User: How can a small binder cover a patch of greasy and aromatic side chains while accommodating the charges around its rim? That is the problem posed by this site on an Immunity protein 63 domain-containing protein from Enterobacteriaceae.

Target sequence: MLTNINDLQKQVDMLVAKIDFPAQSIILHTSPVGDGTPYISFENGKYNYICSERGYEFSRKVTSSIDELLYWIIYDFVHAVAVDYETL

Starting 92-residue minibinder: EEERRREEERRLRERIRRLLVEFVEEKGADEDFKEKLLEKIFKEADKAGKKADLKAIIEAFLKILRTKRVKNEEELEKVIEFIAFQIVKLKN

Predicted complex (target, then binder):
Amino acid sequence: MLTNINDLQKQVDMLVAKIDFPAQSIILHTSPVGDGTPYISFENGKYNYICSERGYEFSRKVTSSIDELLYWIIYDFVHAVAVDYETL
Amino acid sequence: EEERRREEERRLRERIRRLLVEFVEEKGADEDFKEKLLEKIFKEADKAGKKADLKAIIEAFLKILRTKRVKNEEELEKVIEFIAFQIVKLKN
């Protein structure tokens, strides 16, 4: 039911806030970052989760489910936590 | 009071065990990995001294993942999937 990035960012912020874990923000992008960092677009009730590098799109996942989109976002967050060895 | 709290904790641990087994079994993880992971999770939750609930288990899980105590990369990915799925469920 989300139709814009601000509502999605709020949901992500609420999920992170429910976890009492060292503070990290998840920042959602709506345009290519260019380094493989995903960005999100909305088209006719479908969410696109897109990875690109230097103008080249190498991954695109599409869903009409907000829960599936949130899962992809949170997966990347958990993965980053799992590989963040240097912050101990 | 303490008996009620222990029963609630026992039910929570059983629920988490069931969810992890169900999720990981579809991916073919071995039982030894599952039991070691569950032991670490519950130990971290016990250290926190918090009411044992799903949120506390997720937090303990993230602490374990941060220390890279899961050594099998394939099993690590399954754990990441499980935890990410549980976090999204906190939306509701």
């Amino acid at each position: 039911m989300l139709t814009n990035i601000n509502d999605l960012q709020k949901q992500v912020d609420m999920l992170v806030a429910k976890i009492d874990f060292p503070a990290q923000s998840i920042i959602l992008h709506t345009s290519p970052v260019g380094d493989g960092t995903p960005y999100i677009s909305f088209e006719n009730g479908k969410y696109n989760y897109i990875c690109s590098e230097r103008g080249y799109e190498f991954s695109r996942k599409v869903t009409s489910s907000i829960d599936e989109l949130l899962y992809w976002i949170i997966y990347d967050f958990v993965h980053a936590v799992a590989v963040d060895y240097e912050t101990l | 009071e303490e008996e009620r709290r222990r029963e609630e904790e026992r039910r929570l641990r059983e629920r988490i065990r069931r969810l992890l087994v169900e999720f990981v079994e579809e991916k073919g993880a071995d039982e030894d990995f599952k039991e070691k992971l569950l032991e670490k999770i519950f130990k971290e939750a016990d250290k926190a001294g918090k009411k044992a609930d799903l949120k506390a288990i997720i937090e303990a899980f993230l602490k374990i993942l941060r220390t890279k105590r899961v050594k099998n990369e394939e099993e690590l990915e399954k754990v990441i999937e499980f935890i990410a799925f549980q976090i999204v469920k906190l939306k509701n």

Expert: The binder lays helices 3 and 4 across the patch, with its L62, I80, A84, I87 and V88 against hydrophobic target residues. At the rim, its K50 and K91 form salt bridges with the target's D20 and D67. All structures and binding outcomes here are computer predictions, not measurements.

User: What does E81D+I87K do to the binder?

Expert: Predicted affinity is far lower, with no reliable pose. E81 had rested on target Y75, and I87 on target I19 and I74. Burying a charge between two isoleucines is plausibly costly, though the shorter aspartate may contribute.

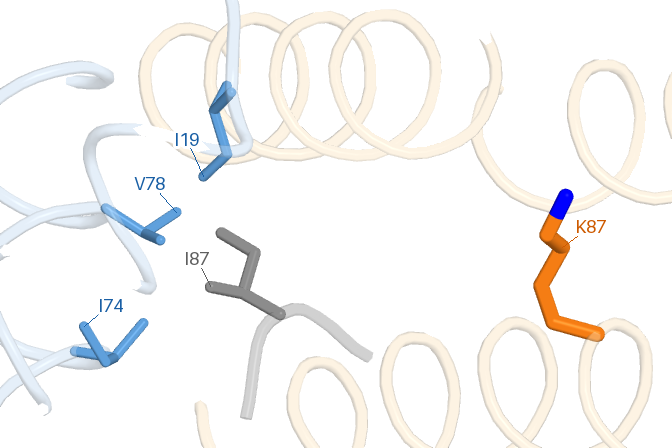
I87K overlaid on the starting pose near target I19, I74 and V78, with the old side chain gray, the new one orange and target residues blue. Dashes in these pictures mark polar contacts in a single prediction; the description keeps to bonds found in a majority of the models.

User: And I80K+E81T?

Expert: This variant also has much lower predicted affinity and no dependable placement. I80 had covered target Y75, V78, H79 and A82. Both mutations alter the binder's contact with that tyrosine, so neither can be singled out.

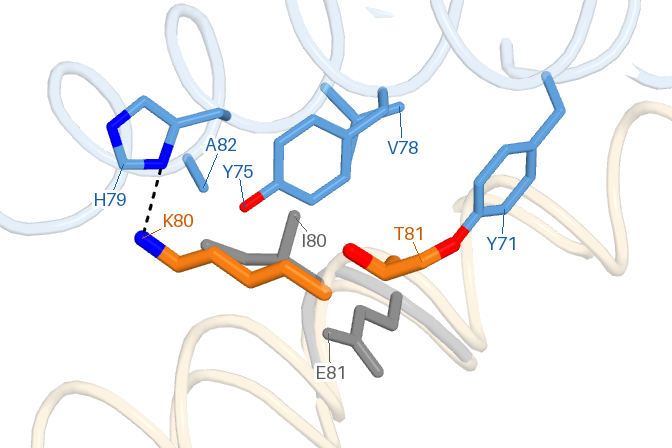
I80K and E81T with target Y71, Y75, V78, H79 and A82.

User: What about R66L+F85M?

Expert: Predicted affinity is about the same. Position 66 trades target L88 for A82 and Y85, while methionine keeps the phenylalanine's contact with target Y71. Both replacements seem to find suitable nonpolar surface, but the starting design remains the current lead.

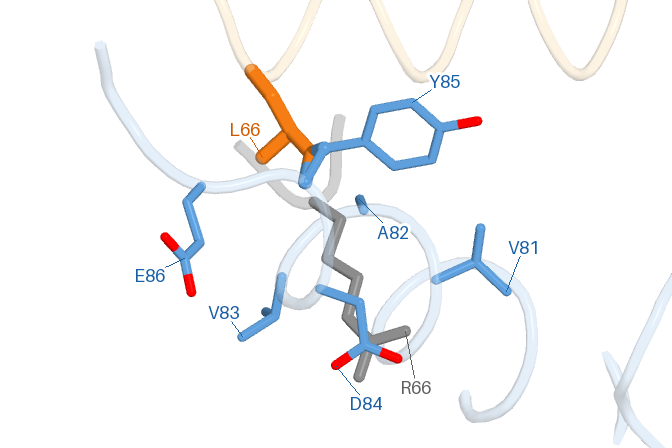
R66L beside target residues V81 through E86, with the old binder overlaid on the new pose.

User: How does K55R+I87F fare?

Expert: It comes out far lower in predicted affinity, and its pose is uncertain. K55 had hydrogen-bonded to the backbone of target K18. Arginine keeps the charge, so I suspect the aromatic ring crowds target I19 and I74, but that is untested alone.

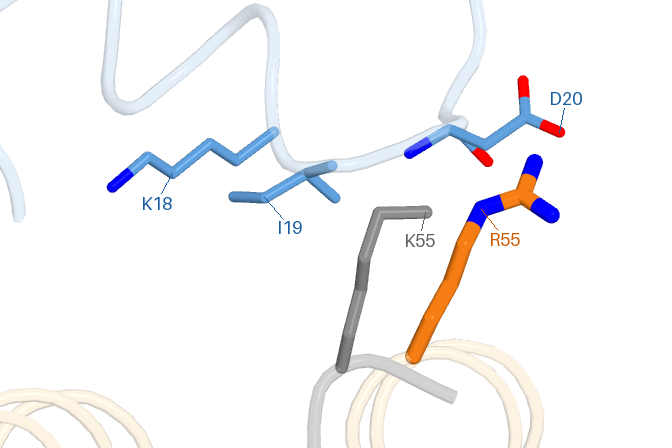
K55R overlaid on the earlier pose near target K18, I19 and D20.

User: What happens with K63F+V79L?

Expert: Predicted affinity is higher, making this the current lead. Neither new side chain steadily touches the target. The pose shifts, bringing binder I58 against target F21, and binder L62 and R66 against target Y85. The benefit may be indirect, through how the helices settle.

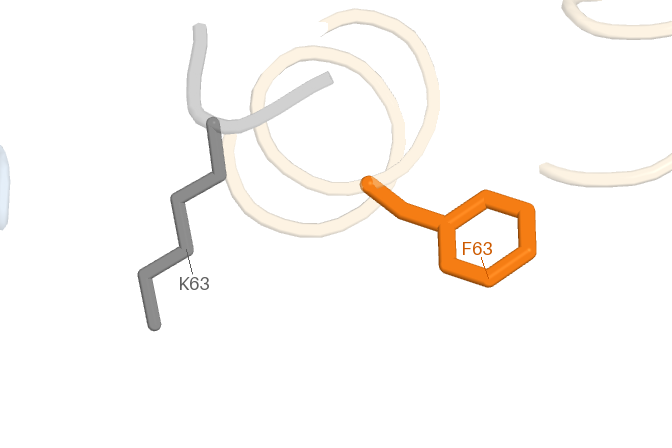
K63F with the old binder overlaid on the new pose and no target residue near enough to draw.

User: And L62F+L76V+I80L+L90M?

Expert: Predicted affinity is lower. F62 keeps target F21 and Y85, exchanging P22 for V81 and A82. V76 loses a marginal contact, while L80 and M90 keep their predecessors' partners. These contacts offer no clear explanation.

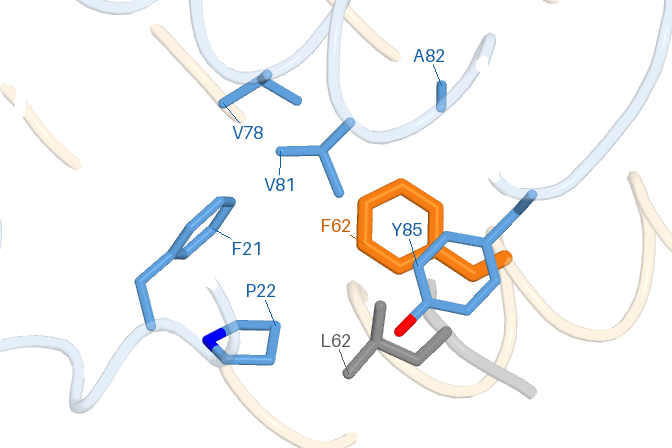
L62F among target F21, P22, V78, V81, A82 and Y85.

User: What comes of I64L+I80K?

Expert: Predicted affinity holds level, so the lead stays. Position 64 remains off the interface. K80 still lies along target Y75, V78 and H79, and adds a hydrogen bond to H79. Lysine's carbon chain can apparently stand in for isoleucine here, which casts suspicion on E81T in the earlier pair, although the background differs.

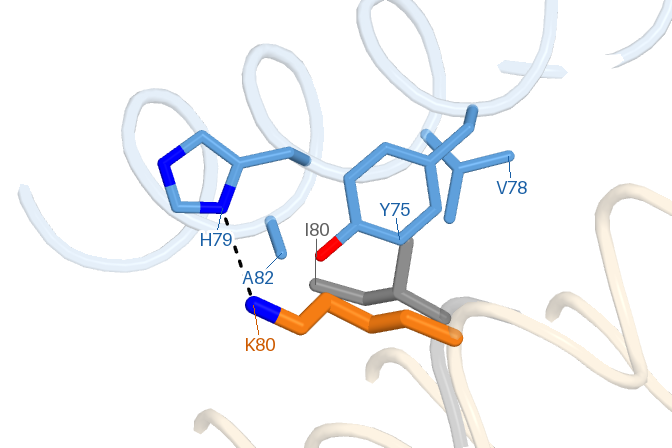
I80K beside target Y75, V78, H79 and A82.

User: How about R66F+V70R+E77W+K91M?

Expert: The result is far lower predicted affinity, without a trustworthy pose. Methionine cannot keep K91's salt bridge to target D67. Aromatic rings also replace R66 by target Y85 and E77 by target Y75, and the binder's loop gains a charge at 70. Any of these could matter.

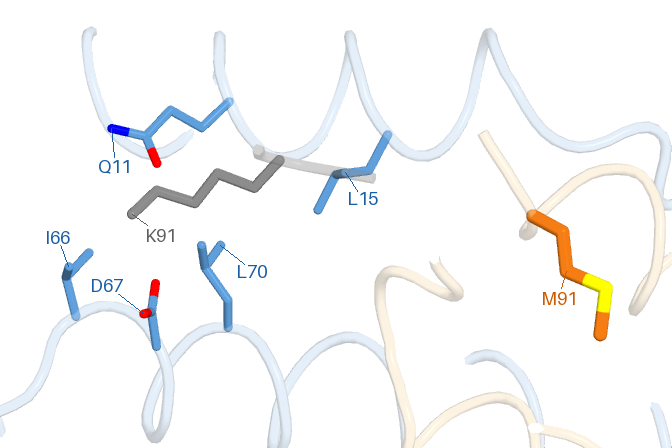
K91M overlaid on the earlier pose near target Q11, L15, I66, D67 and L70.

User: What does K55Q+I80K give?

Expert: Higher predicted affinity, and both mutations carry forward. K55 had only grazed target D20, whereas Q55 hydrogen-bonds to its backbone. K80 again bonds to target H79, and binder E77 to target Y75. Since I80K with I64L made no difference, glutamine may supply the gain, alone or together with the lysine.

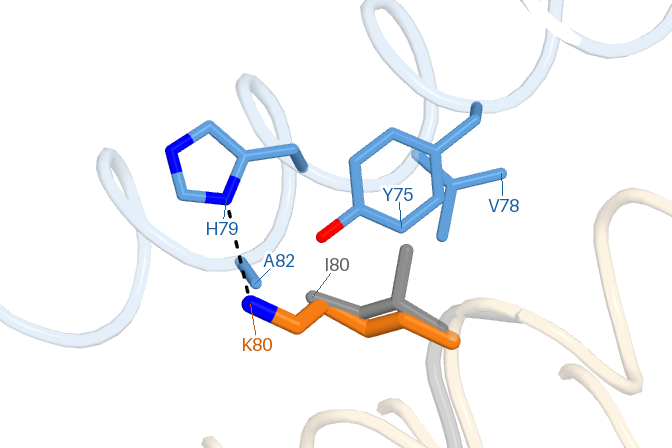
I80K with target Y75, V78, H79 and A82.

User: And V21G+L38A+E59R+L76K?

Expert: Predicted affinity is far higher, and this becomes the current lead. E59 had no lasting contact, but R59 hydrogen-bonds to the backbone of target I19 and lies against I19 and F21. Binder L62 gains target V78 and V81, while binder I58 and F61 lose contacts.

The other three new residues make no steady target contact. Arginine is an appealing explanation, offering a long chain and hydrogen-bond donors near the acidic target D20, but the four mutations are never separated.

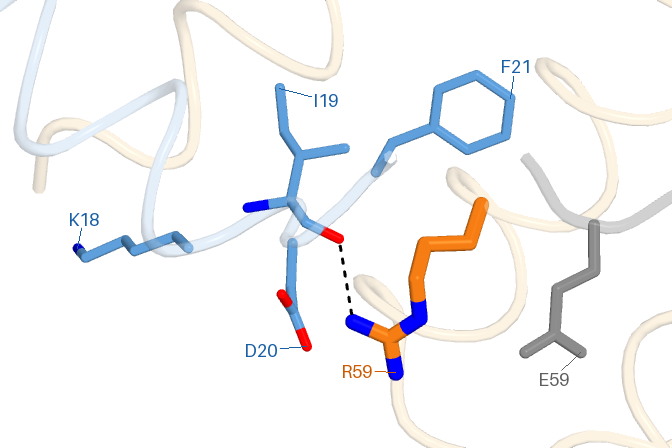
E59R next to target K18, I19, D20 and F21.

User: What about R59N+L62E+E77D+L90F?

Expert: Predicted affinity falls far lower, and no pose is convincing. Glutamate puts a charge where L62 met target F21, V78 and V81, which is probably unfavorable. The variant also shortens the side chains reaching target I19 and Y75, and adds bulk by target K18.

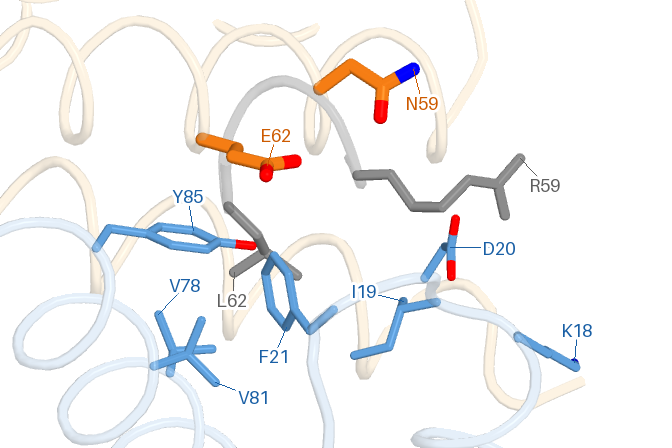
L62E and R59N with target K18, I19, D20, F21, V78, V81 and Y85.

User: How does D46E+F85K do?

Expert: It is lower in predicted affinity. Position 46 stays away from the target, and K85 touches target Y71 as F85 did. Binder L62 loses target V81, but the cause of the decline is unclear.

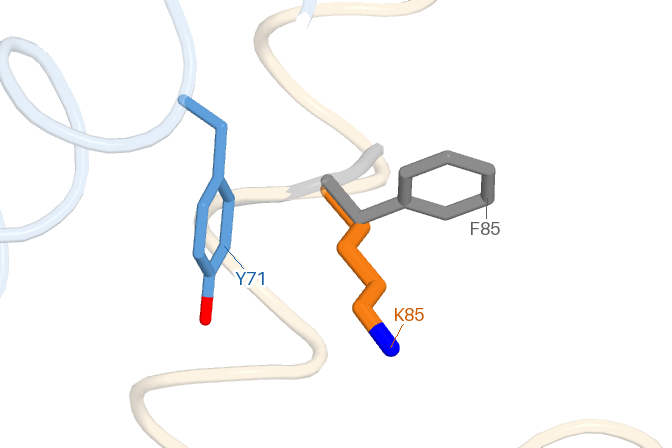
F85K against target Y71.

User: And R59M+K68P+F85L+K91R?

Expert: Here predicted affinity is much lower. M59 loses the bond to target I19, and P68 touches target Y85 in place of K68's bonds to the target backbone at A82 and D84. L85 keeps target Y71, and R91 keeps the bridge to target D67 while adding a bond to Q11. The lost backbone bonds are plausible causes.

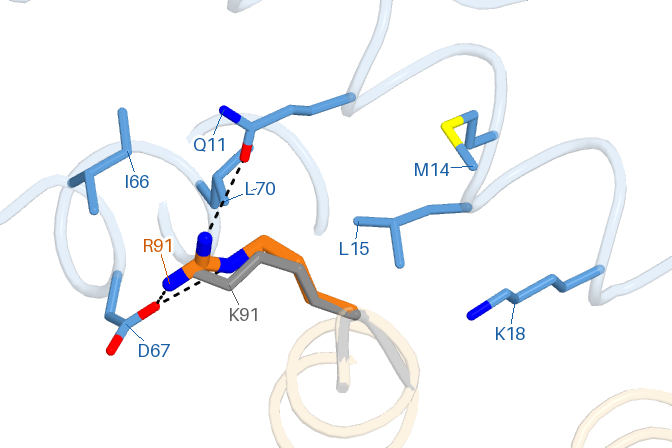
K91R among target Q11, M14, L15, K18, I66, D67 and L70.

User: What follows from L62M+F63L+E77A+K91R?

Expert: Lower predicted affinity. A77 cannot make glutamate's hydrogen bond to target Y75. M62 exchanges target V78 for F77, L63 only brushes target F21, and R91 still pairs with target D67.

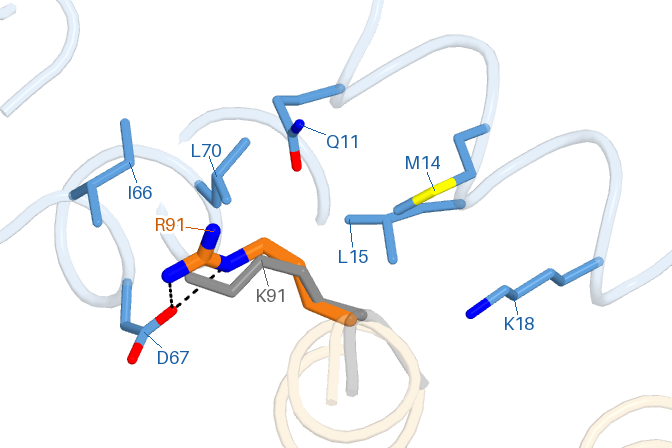
K91R near target Q11, M14, L15, K18, I66, D67 and L70.

User: And just L62M+K91R?

Expert: Predicted affinity is essentially unchanged from the current lead, which stays. M62 covers target F21, F77, V78 and V81, and R91 preserves the salt bridge. The previous decline therefore points to F63L, E77A or both.

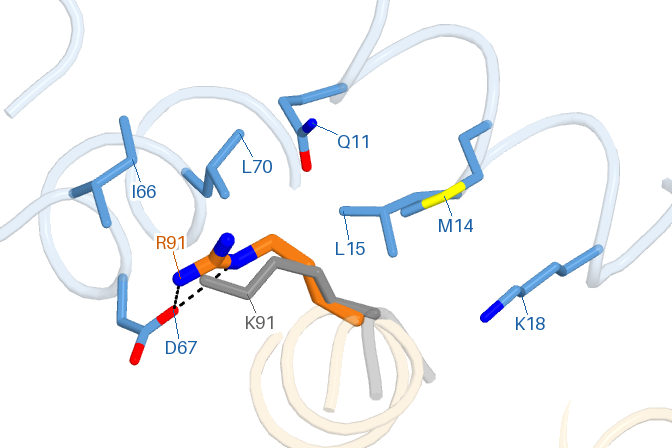
K91R with target Q11, M14, L15, K18, I66, D67 and L70.

User: What about E81Q+F85K?

Expert: There is little change in predicted affinity, and the lead is kept. Q81 rests on target Y75 like glutamate, suggesting that length matters more than charge. K85 scarcely reaches target Y71, so the binder's ring at 85 looks dispensable in this combination.

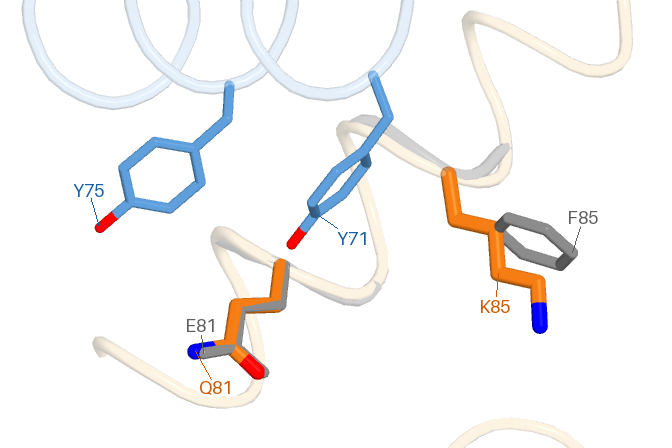
E81Q and F85K beside target Y71 and Y75.

User: How does F63M+K68N+A84N+I87M turn out?

Expert: Its predicted affinity is far lower, with no credible pose. A84 had nestled among target Y71, I74 and Y75, where a larger, polar asparagine probably fits poorly. Changes to I87's packing, K68's hydrogen bonds and the peripheral F63 could add to the loss.

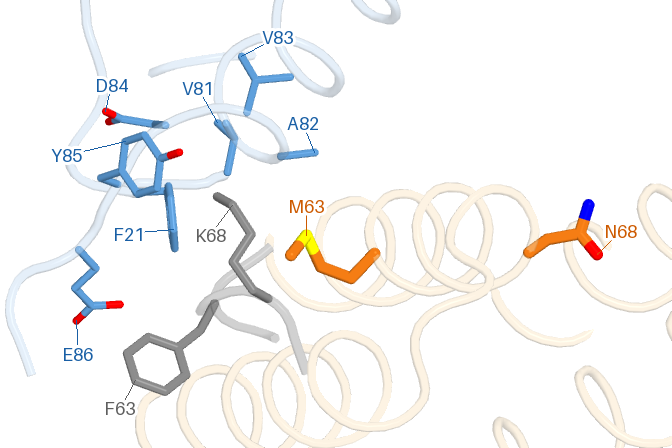
K68N and F63M overlaid on the earlier pose near target F21 and V81 through E86.

User: And L62V+V88A?

Expert: Predicted affinity is lower by a wide margin. V62 retains only target F21, and A88 loses valine's close fit against target L70, Y71 and I74. The pose shifts, and binder R59 loses its backbone bond. Shrinking both side chains seems to leave the hydrophobic surface underfilled.

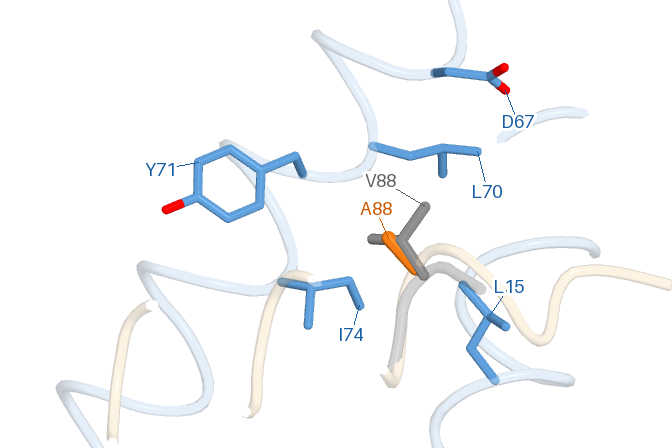
V88A with target L15, D67, L70, Y71 and I74.

User: What does L62M+R66A do?

Expert: It gives lower predicted affinity. In the current lead, R66 touches target F21 and E86, bonds to the backbone of P22 and forms a salt bridge with D84. Alanine merely touches target Y85. Because L62M was tolerated alongside K91R, R66A is the likelier cause. R66L was tolerated in the starting design, where arginine lacked this network.

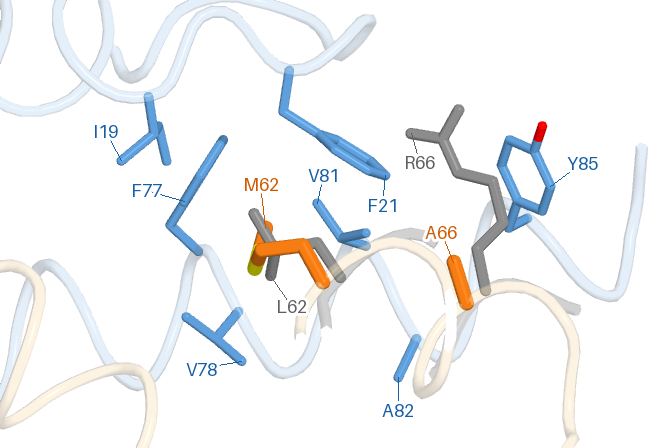
L62M and R66A with target I19, F21, F77, V78, V81, A82 and Y85.

User: Which design is best overall?

Expert: The one carrying V21G+L38A+K55Q+E59R+K63F+L76K+V79L+I80K. Its predicted affinity is far higher than the starting design's, and its interface is modelled with confidence.

Final sequence: EEERRREEERRLRERIRRLLGEFVEEKGADEDFKEKLAEKIFKEADKAGKKADLQAIIRAFLFILRTKRVKNEEEKEKLKEFIAFQIVKLKN

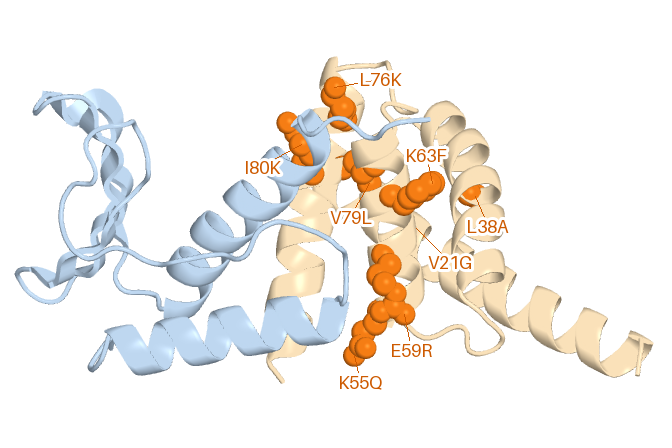
The final complex, with the target pale blue, the binder pale orange and side chains that differ from the start as orange spheres.

User: So what does this target want from a binder?

Expert: The predictions favor a closely fitted nonpolar center: leucine or methionine at binder position 62 over target F21, V78 and V81, and binder A84, I87 and V88 around target I74.

At the rim they favor long polar side chains. Binder R59, R66 and K68 bond to the target's backbone, with R66 also pairing with target D84. Binder E77 and K80 reach target Y75 and H79, and lysine or arginine at 91 meets target D67. Glutamine suits binder position 55, while glutamate or glutamine suits 81.

The predictions argue against putting charge or aromatic bulk at binder positions 62 and 87, enlarging 84, shrinking 62 and 88, or giving up the rim's hydrogen bonds. Since every variant combines mutations, these preferences for individual positions remain inferences.